Antibody recognition of a helical surface on a Leeia ABM domain

A histidine, able both to pack against side chains and to form hydrogen bonds, distinguished the largely helical site on this target, an ABM domain-containing protein from Leeia. The binder was an antibody Fv. All structures were modelled, and whether a mutation strengthened, weakened or preserved binding was decided by computation rather than measurement.

Target: MSAHLLIHFNAQAEHYPALLQLLTEASQTLPGQGGCAHFQLFRSLEHPHALTVLEQWQSREDHAAHFARLEASGGWAHVQSLLAAAPQVHWLQVA

Starting binder: VH: EVQLVESGGGLVKPGGSLKLSCTASGFTFSKYFMSWVRQTPEKRLEWVAFIFQNVEDTYYPDTVKGRFTISRDNAENTLYLQMSSLKSEDTAIYYCARVQFLTPKYWGLGTTLTVSS VL: DIQMTQSPSSLSASLGGRVTITCKASQDIHKVLAWYQHKPGKGPRLLIHYGSQLEPGIPSRFSGSGSGRDYSFSISNLEPEDVATYYCLQAYLNYSFGAGTKLELK

This is the structural model for those sequences.
Amino acid sequence: MSAHLLIHFNAQAEHYPALLQLLTEASQTLPGQGGCAHFQLFRSLEHPHALTVLEQWQSREDHAAHFARLEASGGWAHVQSLLAAAPQVHWLQVA
Amino acid sequence: EVQLVESGGGLVKPGGSLKLSCTASGFTFSKYFMSWVRQTPEKRLEWVAFIFQNVEDTYYPDTVKGRFTISRDNAENTLYLQMSSLKSEDTAIYYCARVQFLTPKYWGLGTTLTVSS
Amino acid sequence: DIQMTQSPSSLSASLGGRVTITCKASQDIHKVLAWYQHKPGKGPRLLIHYGSQLEPGIPSRFSGSGSGRDYSFSISNLEPEDVATYYCLQAYLNYSFGAGTKLELK
Repeated sequence: MSAHLLIHFNAQAEHYPALLQLLTEASQTLPGQGGCAHFQLFRSLEHPHALTVLEQWQSREDHAAHFARLEASGGWAHVQSLLAAAPQVHWLQVA
Repeated sequence: EVQLVESGGGLVKPGGSLKLSCTASGFTFSKYFMSWVRQTPEKRLEWVAFIFQNVEDTYYPDTVKGRFTISRDNAENTLYLQMSSLKSEDTAIYYCARVQFLTPKYWGLGTTLTVSS
Repeated sequence: DIQMTQSPSSLSASLGGRVTITCKASQDIHKVLAWYQHKPGKGPRLLIHYGSQLEPGIPSRFSGSGSGRDYSFSISNLEPEDVATYYCLQAYLNYSFGAGTKLELK
């Protein structure tokens, strides 16, 4: 089943440039790879250093495989080290 | 083929100003973050400036903050470094670099700034 | 600021040999560490990013490893073209370069 994921990130101020760069590059490289259909990055107009991503995957299993590779490489630990708080993660379906 | 060509270097007296340019070709310039990095006479590499895809997101180390301004013209595929209040310690080879995965990946050949009385 | 301590400052080694260069960061940089080769009159050439990921077109005799604060770079089967200065870069928080290692052949 197609799966939609919304993630809210809040970066530490000094790490916001790195997080923005990583997510921007993900938005340019992930679509069309490993079951990722869409990856849209949003900057917050209300909260400094907040970034929101809307992702669409062919299946939750494809996302899980992607995330497992990100964890195994240390890439997720790197992202977490840039954050001021744990990200807010929401799995969604089209209404 | 990615090509980055710096220009505008020269000899300037302390307190002077100079603007460097970097012309990019072989890629979609507007999609990439760009940086200036310099090599001092002591062969040290030092980051100078960083700019995101758009012109509002710019970053500098304290050593040049307030004196240097990075900018870009995406229509002309050109990166700039406006330098003012130059000091002898700004003497260096200045490299333009395209950033990918947080890392300066493609570099030009550099342009030399000499700040001397 | 994150300080990078690169060792040694210079090396001399034989053709076909192996050398290792190290960089130590003043704090955990989460593998956001690159290695460059720099020859006079040219721009730096990226060899390895993210601690161990070899750039396309770079021979497999170049390698990198490490985590946390401690990182290593090795060249095996040394060739004459490997004569250069090598730098590490941390890109976790801004950019900080190591002081460089000049490699010469005996």

Numbering runs sequentially along each chain. Binder residues are labelled heavy-chain or light-chain, and all others belong to the target. Initially, the light chain gathered around that histidine, His78, while the heavy chain lay along the Pro17–Gln28 stretch and reached Arg43. Each candidate was compared with the parent, the best design up to that point.

1. Our model estimated that light-chain Y92D+L93Y greatly diminished binding. In the parent, light-chain Tyr92 lay against His15, His78, Ser81 and Leu82 and hydrogen-bonded to Ser81, while light-chain Leu93 met Glu14 and His15. The candidate had no reliable placement. A short, charged aspartate was probably a poor substitute for the broad ring, though either mutation could have contributed.

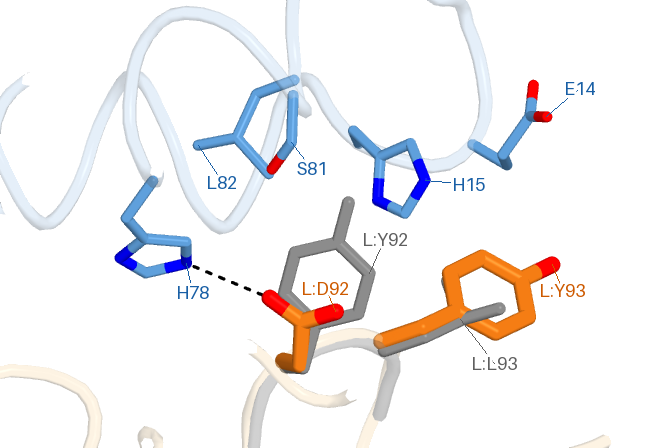
Light-chain Y92D+L93Y near His15, His78 and Ser81, with old side chains gray, new ones orange and target residues blue. In every panel, a dashed line is a polar contact in that particular model; the text follows the consensus of the predictions, so the two can differ.

2. With heavy-chain F50K and light-chain Y50L included, the binder was predicted to track the parent closely. Heavy-chain position 50 only grazed Gln21 in either form. Light-chain Leu50 gave up the tyrosine's hydrogen bond to His78, suggesting that this bond was dispensable, although a new backbone hydrogen bond between heavy-chain Leu102 and Glu25 may have compensated. The parent was kept.

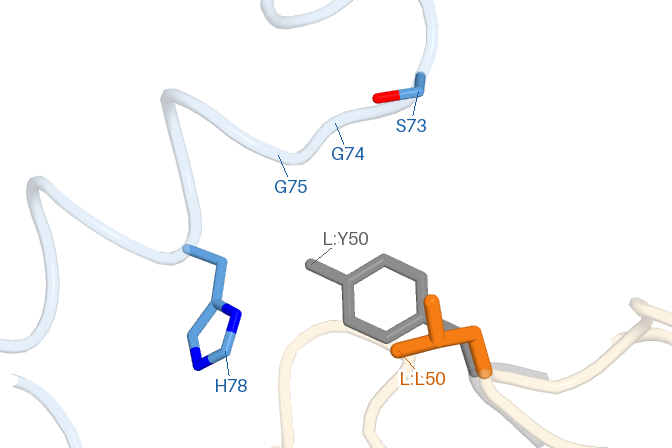
Light-chain Y50L beside Gly74, Gly75 and His78.

3. What heavy-chain F33H+F52L with light-chain Y50S+Y92P did to predicted binding was reduce it sharply. Heavy-chain His33 kept Thr24 but lost Gln21, heavy-chain Leu52 kept Leu20 but lost Pro17, and light-chain Ser50 made no lasting contact. The binder shifted, placing light-chain Pro92 against Ala18, Gln21, Leu22 and His78. The new contacts apparently could not repay the loss of the large aromatic side chains.

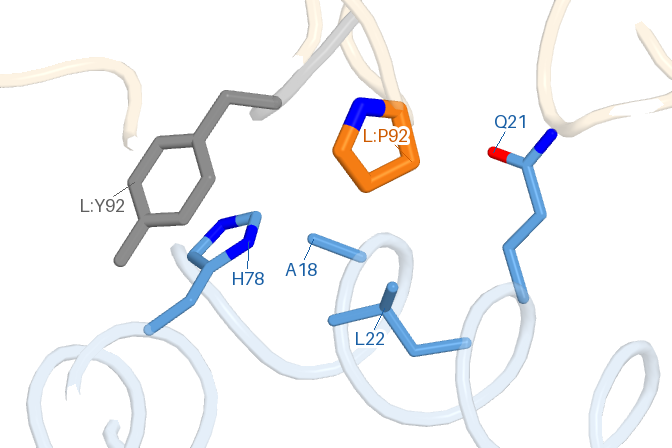
Light-chain Y92P with Ala18, Gln21, Leu22 and His78, the old binder superimposed on the new pose.

4. Heavy-chain L102I with light-chain Y50L was estimated to weaken binding severely. Heavy-chain Leu102 had nestled against Ala18, Gln21 and Leu22, with a backbone hydrogen bond to Gln21; the candidate found no dependable pose. Since light-chain Y50L had been tolerated in candidate 2, suspicion fell on isoleucine, which branches closer to the backbone than leucine does.

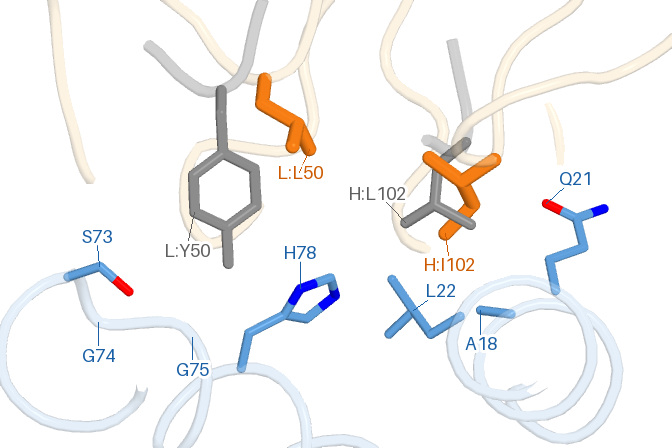
Heavy-chain L102I and light-chain Y50L with Gln21, Leu22 and His78.

5. Carrying heavy-chain Y59L and light-chain Y92G, the binder was expected to fall far short of the parent. Heavy-chain Tyr59 had covered Pro17, a favorable pairing of rings, and glycine left nothing to fill the place of light-chain Tyr92. No convincing complex emerged, plausibly because packing was removed from both chains at once.

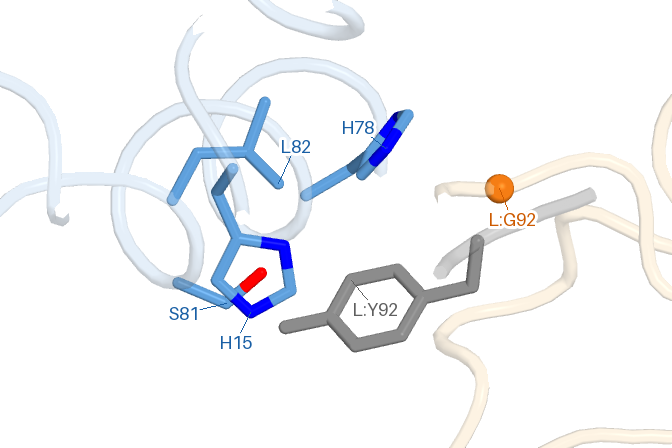
Light-chain Y92G with His15, His78, Ser81 and Leu82, the candidate superimposed on the earlier pose.

6. The computed effect of heavy-chain L102G with light-chain H30V was to reduce binding. Heavy-chain Gly102 merely brushed Gln21, Leu22 and Glu25. Light-chain Val30 kept the histidine's contact with Ser81 but not with His78, and light-chain Tyr92 lost its His78 packing and Ser81 hydrogen bond. Smaller side chains seemed to loosen the surrounding interface too.

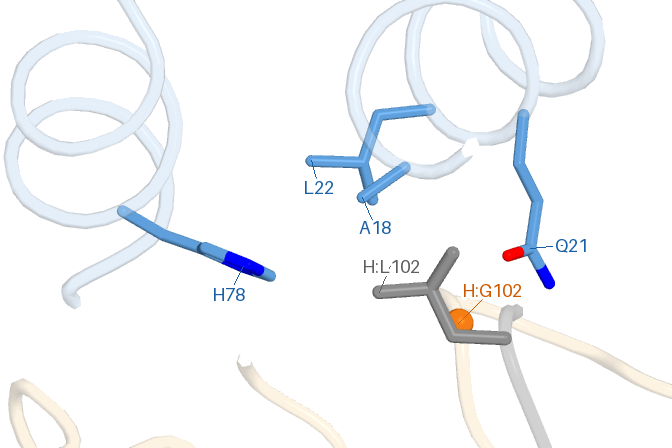
Heavy-chain L102G facing Ala18, Gln21, Leu22 and His78.

7. Our model estimated that heavy-chain V99I with light-chain L93I diminished binding. Heavy-chain position 99 still only skimmed Gln21 and Glu25, while light-chain Ile93 held His15 but lost Glu14. That contact had also vanished in candidate 2 without a net penalty, so the contacts explained the decline poorly.

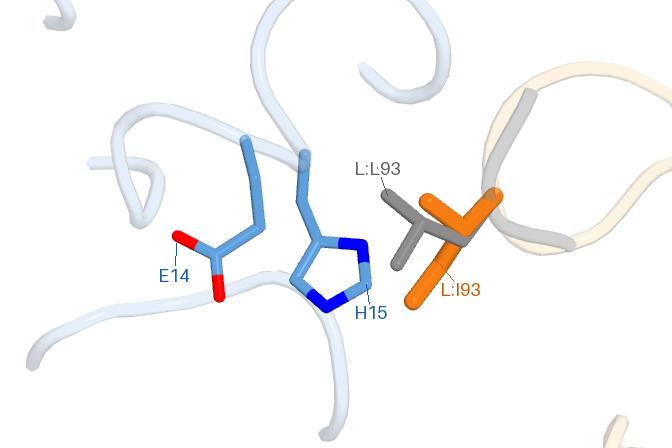
Light-chain L93I beside Glu14 and His15.

8. With heavy-chain L102I and light-chain Y92R, the binder was predicted to underperform the parent badly. No credible pose remained to replace the original packing around Leu22 and His78. A flexible, charged arginine was presumably ill suited to the tyrosine's partly nonpolar seat, but the isoleucine was equally suspect.

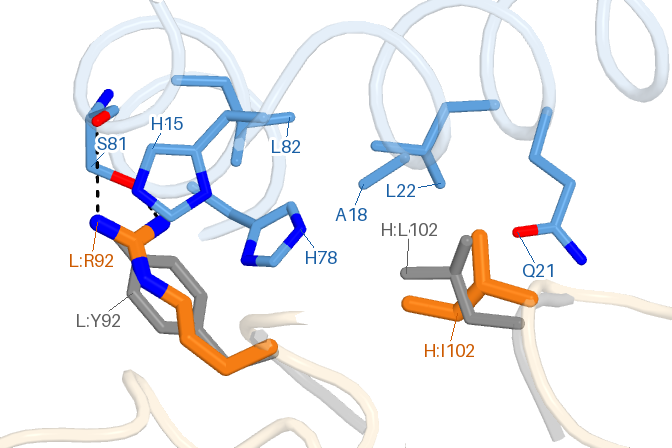
Light-chain Y92R and heavy-chain L102I with Gln21, Leu22, His78 and Leu82.

9. What light-chain H30T+Y50W did to modelled binding was lower it. Light-chain Thr30 packed against His78 and hydrogen-bonded to it, but lost Ser81. Light-chain Trp50 replaced the tyrosine's hydrogen bond to His78 with packing. Concentrating contacts on the histidine may have been worth less than spanning the helix around it.

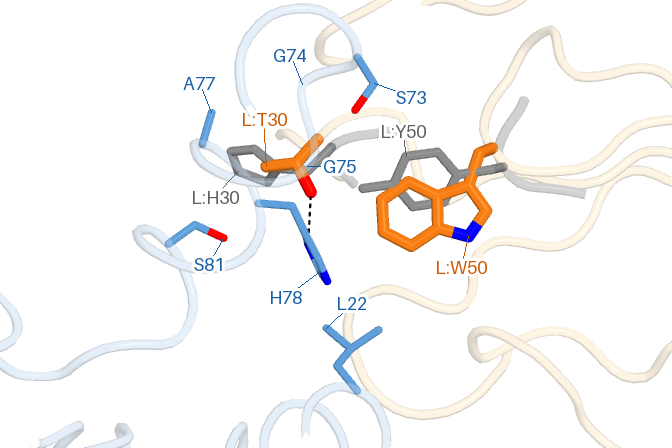
Light-chain H30T+Y50W around Ala77, His78 and Ser81.

10. Heavy-chain V99K+Q100K+L102Q with light-chain Y92S was estimated to diminish binding drastically. The lysines replaced residues that had scarcely reached Glu25, and the complex could not be placed with confidence. Any attraction to that acid was probably outweighed by making both the leucine and tyrosine positions poorer at nonpolar packing.

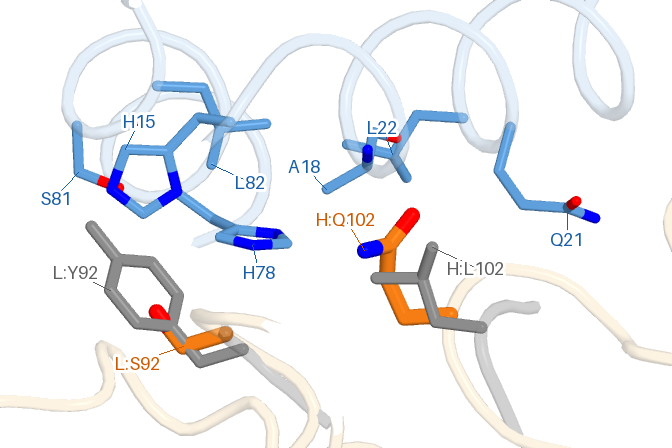
Heavy-chain L102Q and light-chain Y92S with Gln21, Leu22, His78 and Ser81.

11. Given heavy-chain F101L+L102F, the binder was expected to trail the parent by a wide margin. Heavy-chain Leu101 packed against Glu25 in place of the earlier backbone hydrogen bond. Heavy-chain Phe102 kept its backbone bond to Gln21 and touched Leu22 and His78, but no longer packed on Ala18 or Gln21. Heavy-chain Lys31 also lost its backbone bond to Gln28, so the larger ring may have unsettled the fit.

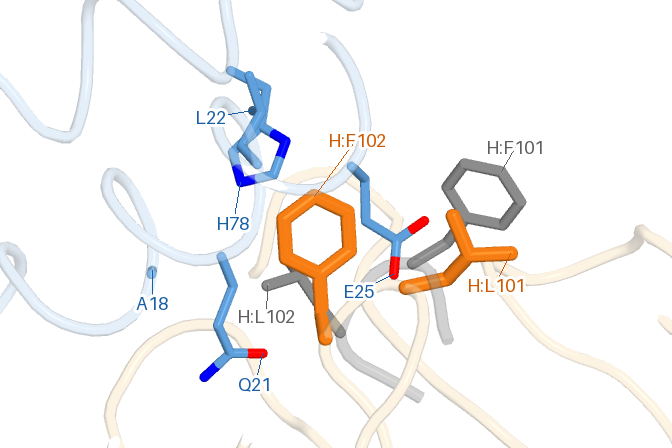
Heavy-chain F101L+L102F with Gln21, Leu22, Glu25 and His78.

12. The predicted effect of heavy-chain Q53L with light-chain Y50H was to improve binding. Heavy-chain Leu53 only grazed Thr24 and Gln28, as the glutamine had, and light-chain His50 lost the hydrogen bond to His78 without gaining a stable contact. The contacts did not explain the gain. This candidate became the parent.

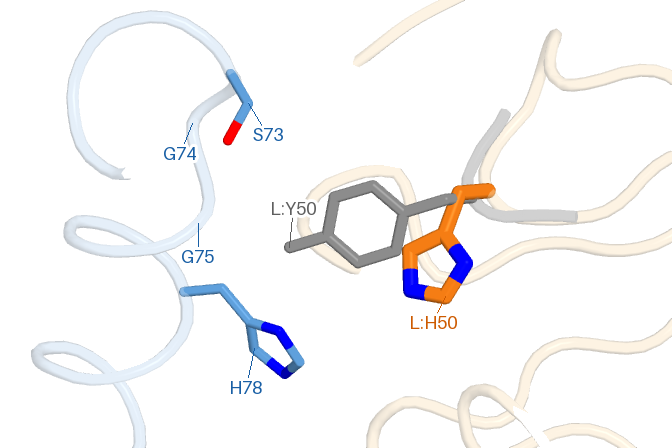
Light-chain Y50H beside Gly74, Gly75 and His78.

13. Our model estimated that heavy-chain F52P+L102I with light-chain V32F+Y92F greatly diminished binding. Heavy-chain Pro52 retained only Leu20, although heavy-chain Ile102 still packed on Gln21 and Leu22 and added Ala18. Light-chain Phe32 extended from His78 to Leu82. Light-chain Phe92 gained a backbone bond to His15 but lost His78 and, lacking a hydroxyl, the Ser81 hydrogen bond. Crowding near His78 was one possible cause among several.

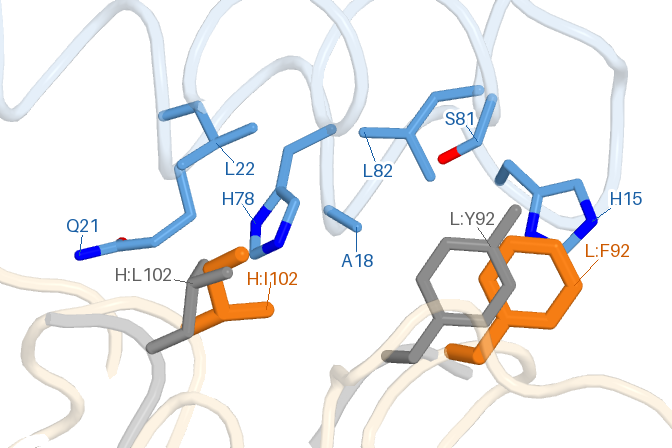
Light-chain Y92F and heavy-chain L102I with His15, Leu22, His78 and Ser81.

14. With light-chain V32L+Y92H included, the binder was predicted to lag far behind the parent. Light-chain Leu32 packed on His78 as valine had. Light-chain His92 packed only against His15, with a backbone hydrogen bond to it, abandoning His78, Ser81 and Leu82. The smaller ring seemed unable to bridge the two helices.

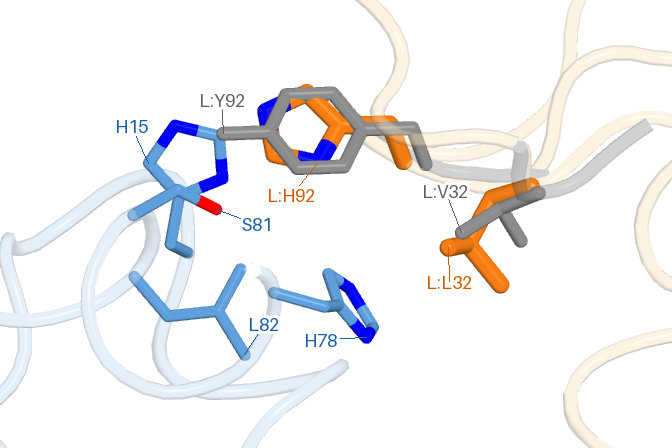
Light-chain V32L+Y92H with His15, His78, Ser81 and Leu82.

15. What heavy-chain F52S with light-chain H30Y did to computed binding was improve it. Light-chain Tyr30 kept His78 and Ser81 and added Ala77, plausibly because its longer ring system covered more helix. Heavy-chain Ser52 surrendered packing on Pro17, Leu20 and Gln21, but heavy-chain Phe33 picked up Leu20 and heavy-chain Leu53 settled against Thr24. Both mutations passed into the new parent.

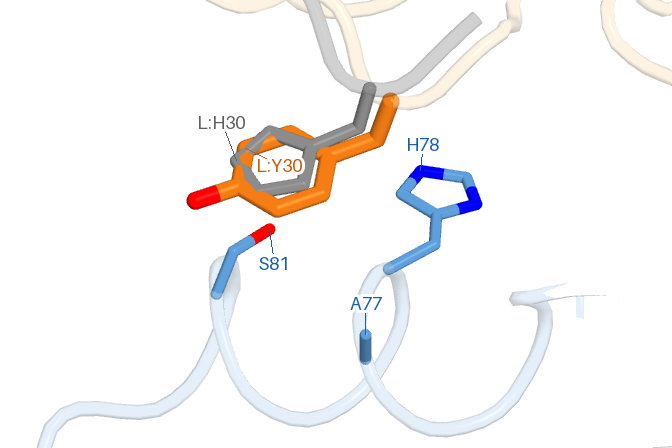
Light-chain H30Y against Ala77, His78 and Ser81.

16. Heavy-chain N54D+F101S+T103A+P104F was estimated to boost binding. Heavy-chain Asp54 formed a salt bridge with Arg43, which the neutral asparagine had hardly reached. Heavy-chain Ser101 preserved the backbone hydrogen bond to Glu25, which needed no ring. Heavy-chain Ala103 brushed Gln21, and heavy-chain Phe104 made no persistent contact. The salt bridge was an attractive but unproven explanation, and all four mutations were carried forward.

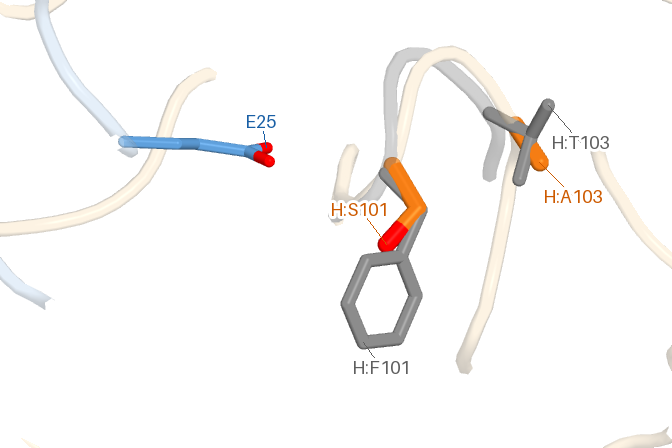
Heavy-chain F101S+T103A near Glu25.

17. Bearing light-chain Y30N+V32Y, the binder was expected to underperform the parent severely. Light-chain Asn30 traded packing on Ala77, His78 and Ser81 for a hydrogen bond to Ser81. Light-chain Tyr32 still packed on His78 and bonded to its backbone, but light-chain Tyr92 lost Leu82 and its bond to the Ser81 backbone. The new polar contacts apparently did not offset the disturbed packing.

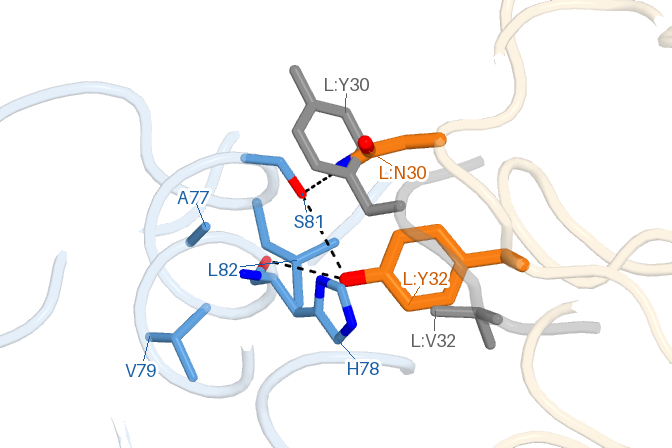
Light-chain Y30N+V32Y with Ala77, His78, Ser81 and Leu82.

Candidate 16 was the best overall, with a confidently modelled interface and far better predicted binding than the start. It carried heavy-chain F52S+Q53L+N54D+F101S+T103A+P104F and light-chain H30Y+Y50H.

Final binder: VH: EVQLVESGGGLVKPGGSLKLSCTASGFTFSKYFMSWVRQTPEKRLEWVAFISLDVEDTYYPDTVKGRFTISRDNAENTLYLQMSSLKSEDTAIYYCARVQSLAFKYWGLGTTLTVSS VL: DIQMTQSPSSLSASLGGRVTITCKASQDIYKVLAWYQHKPGKGPRLLIHHGSQLEPGIPSRFSGSGSGRDYSFSISNLEPEDVATYYCLQAYLNYSFGAGTKLELK

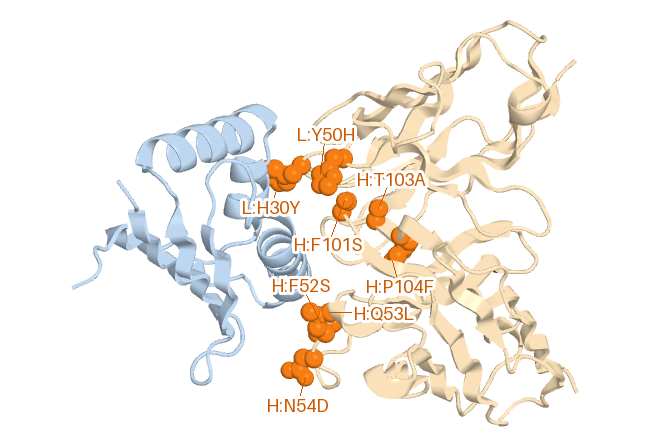
The final complex, with the target pale blue, the binder pale orange and side chains differing from the start as orange spheres.

Because mutations always came in groups, the preferences at single positions remain inferences. The predictions favored tyrosine at light-chain 92, spanning His15, His78, Ser81 and Leu82 while hydrogen-bonding to Ser81, and leucine at heavy-chain 102, against Ala18, Gln21 and Leu22. Every candidate that replaced either fared worse. Around them, the favored arrangement had light-chain Tyr30 across Ala77, His78 and Ser81, a compact light-chain Val32 on His78, and light-chain Leu93 against Glu14 and His15.

On the heavy-chain side, the predictions favored the rings of heavy-chain Phe33 over Leu20, Gln21 and Thr24 and heavy-chain Tyr59 over Pro17, with heavy-chain Leu53 on Thr24 and an acid at heavy-chain 54 facing Arg43. Backbone hydrogen bonds from heavy-chain 31 to Gln28 and heavy-chain 101 to Glu25 completed the interface. Heavy-chain 52 and 101 could be small, and light-chain 50 did not need to bond to His78. The predictions argued against enlarging light-chain 32, shrinking light-chain 30, or exchanging the central tyrosine and leucine even for close chemical relatives.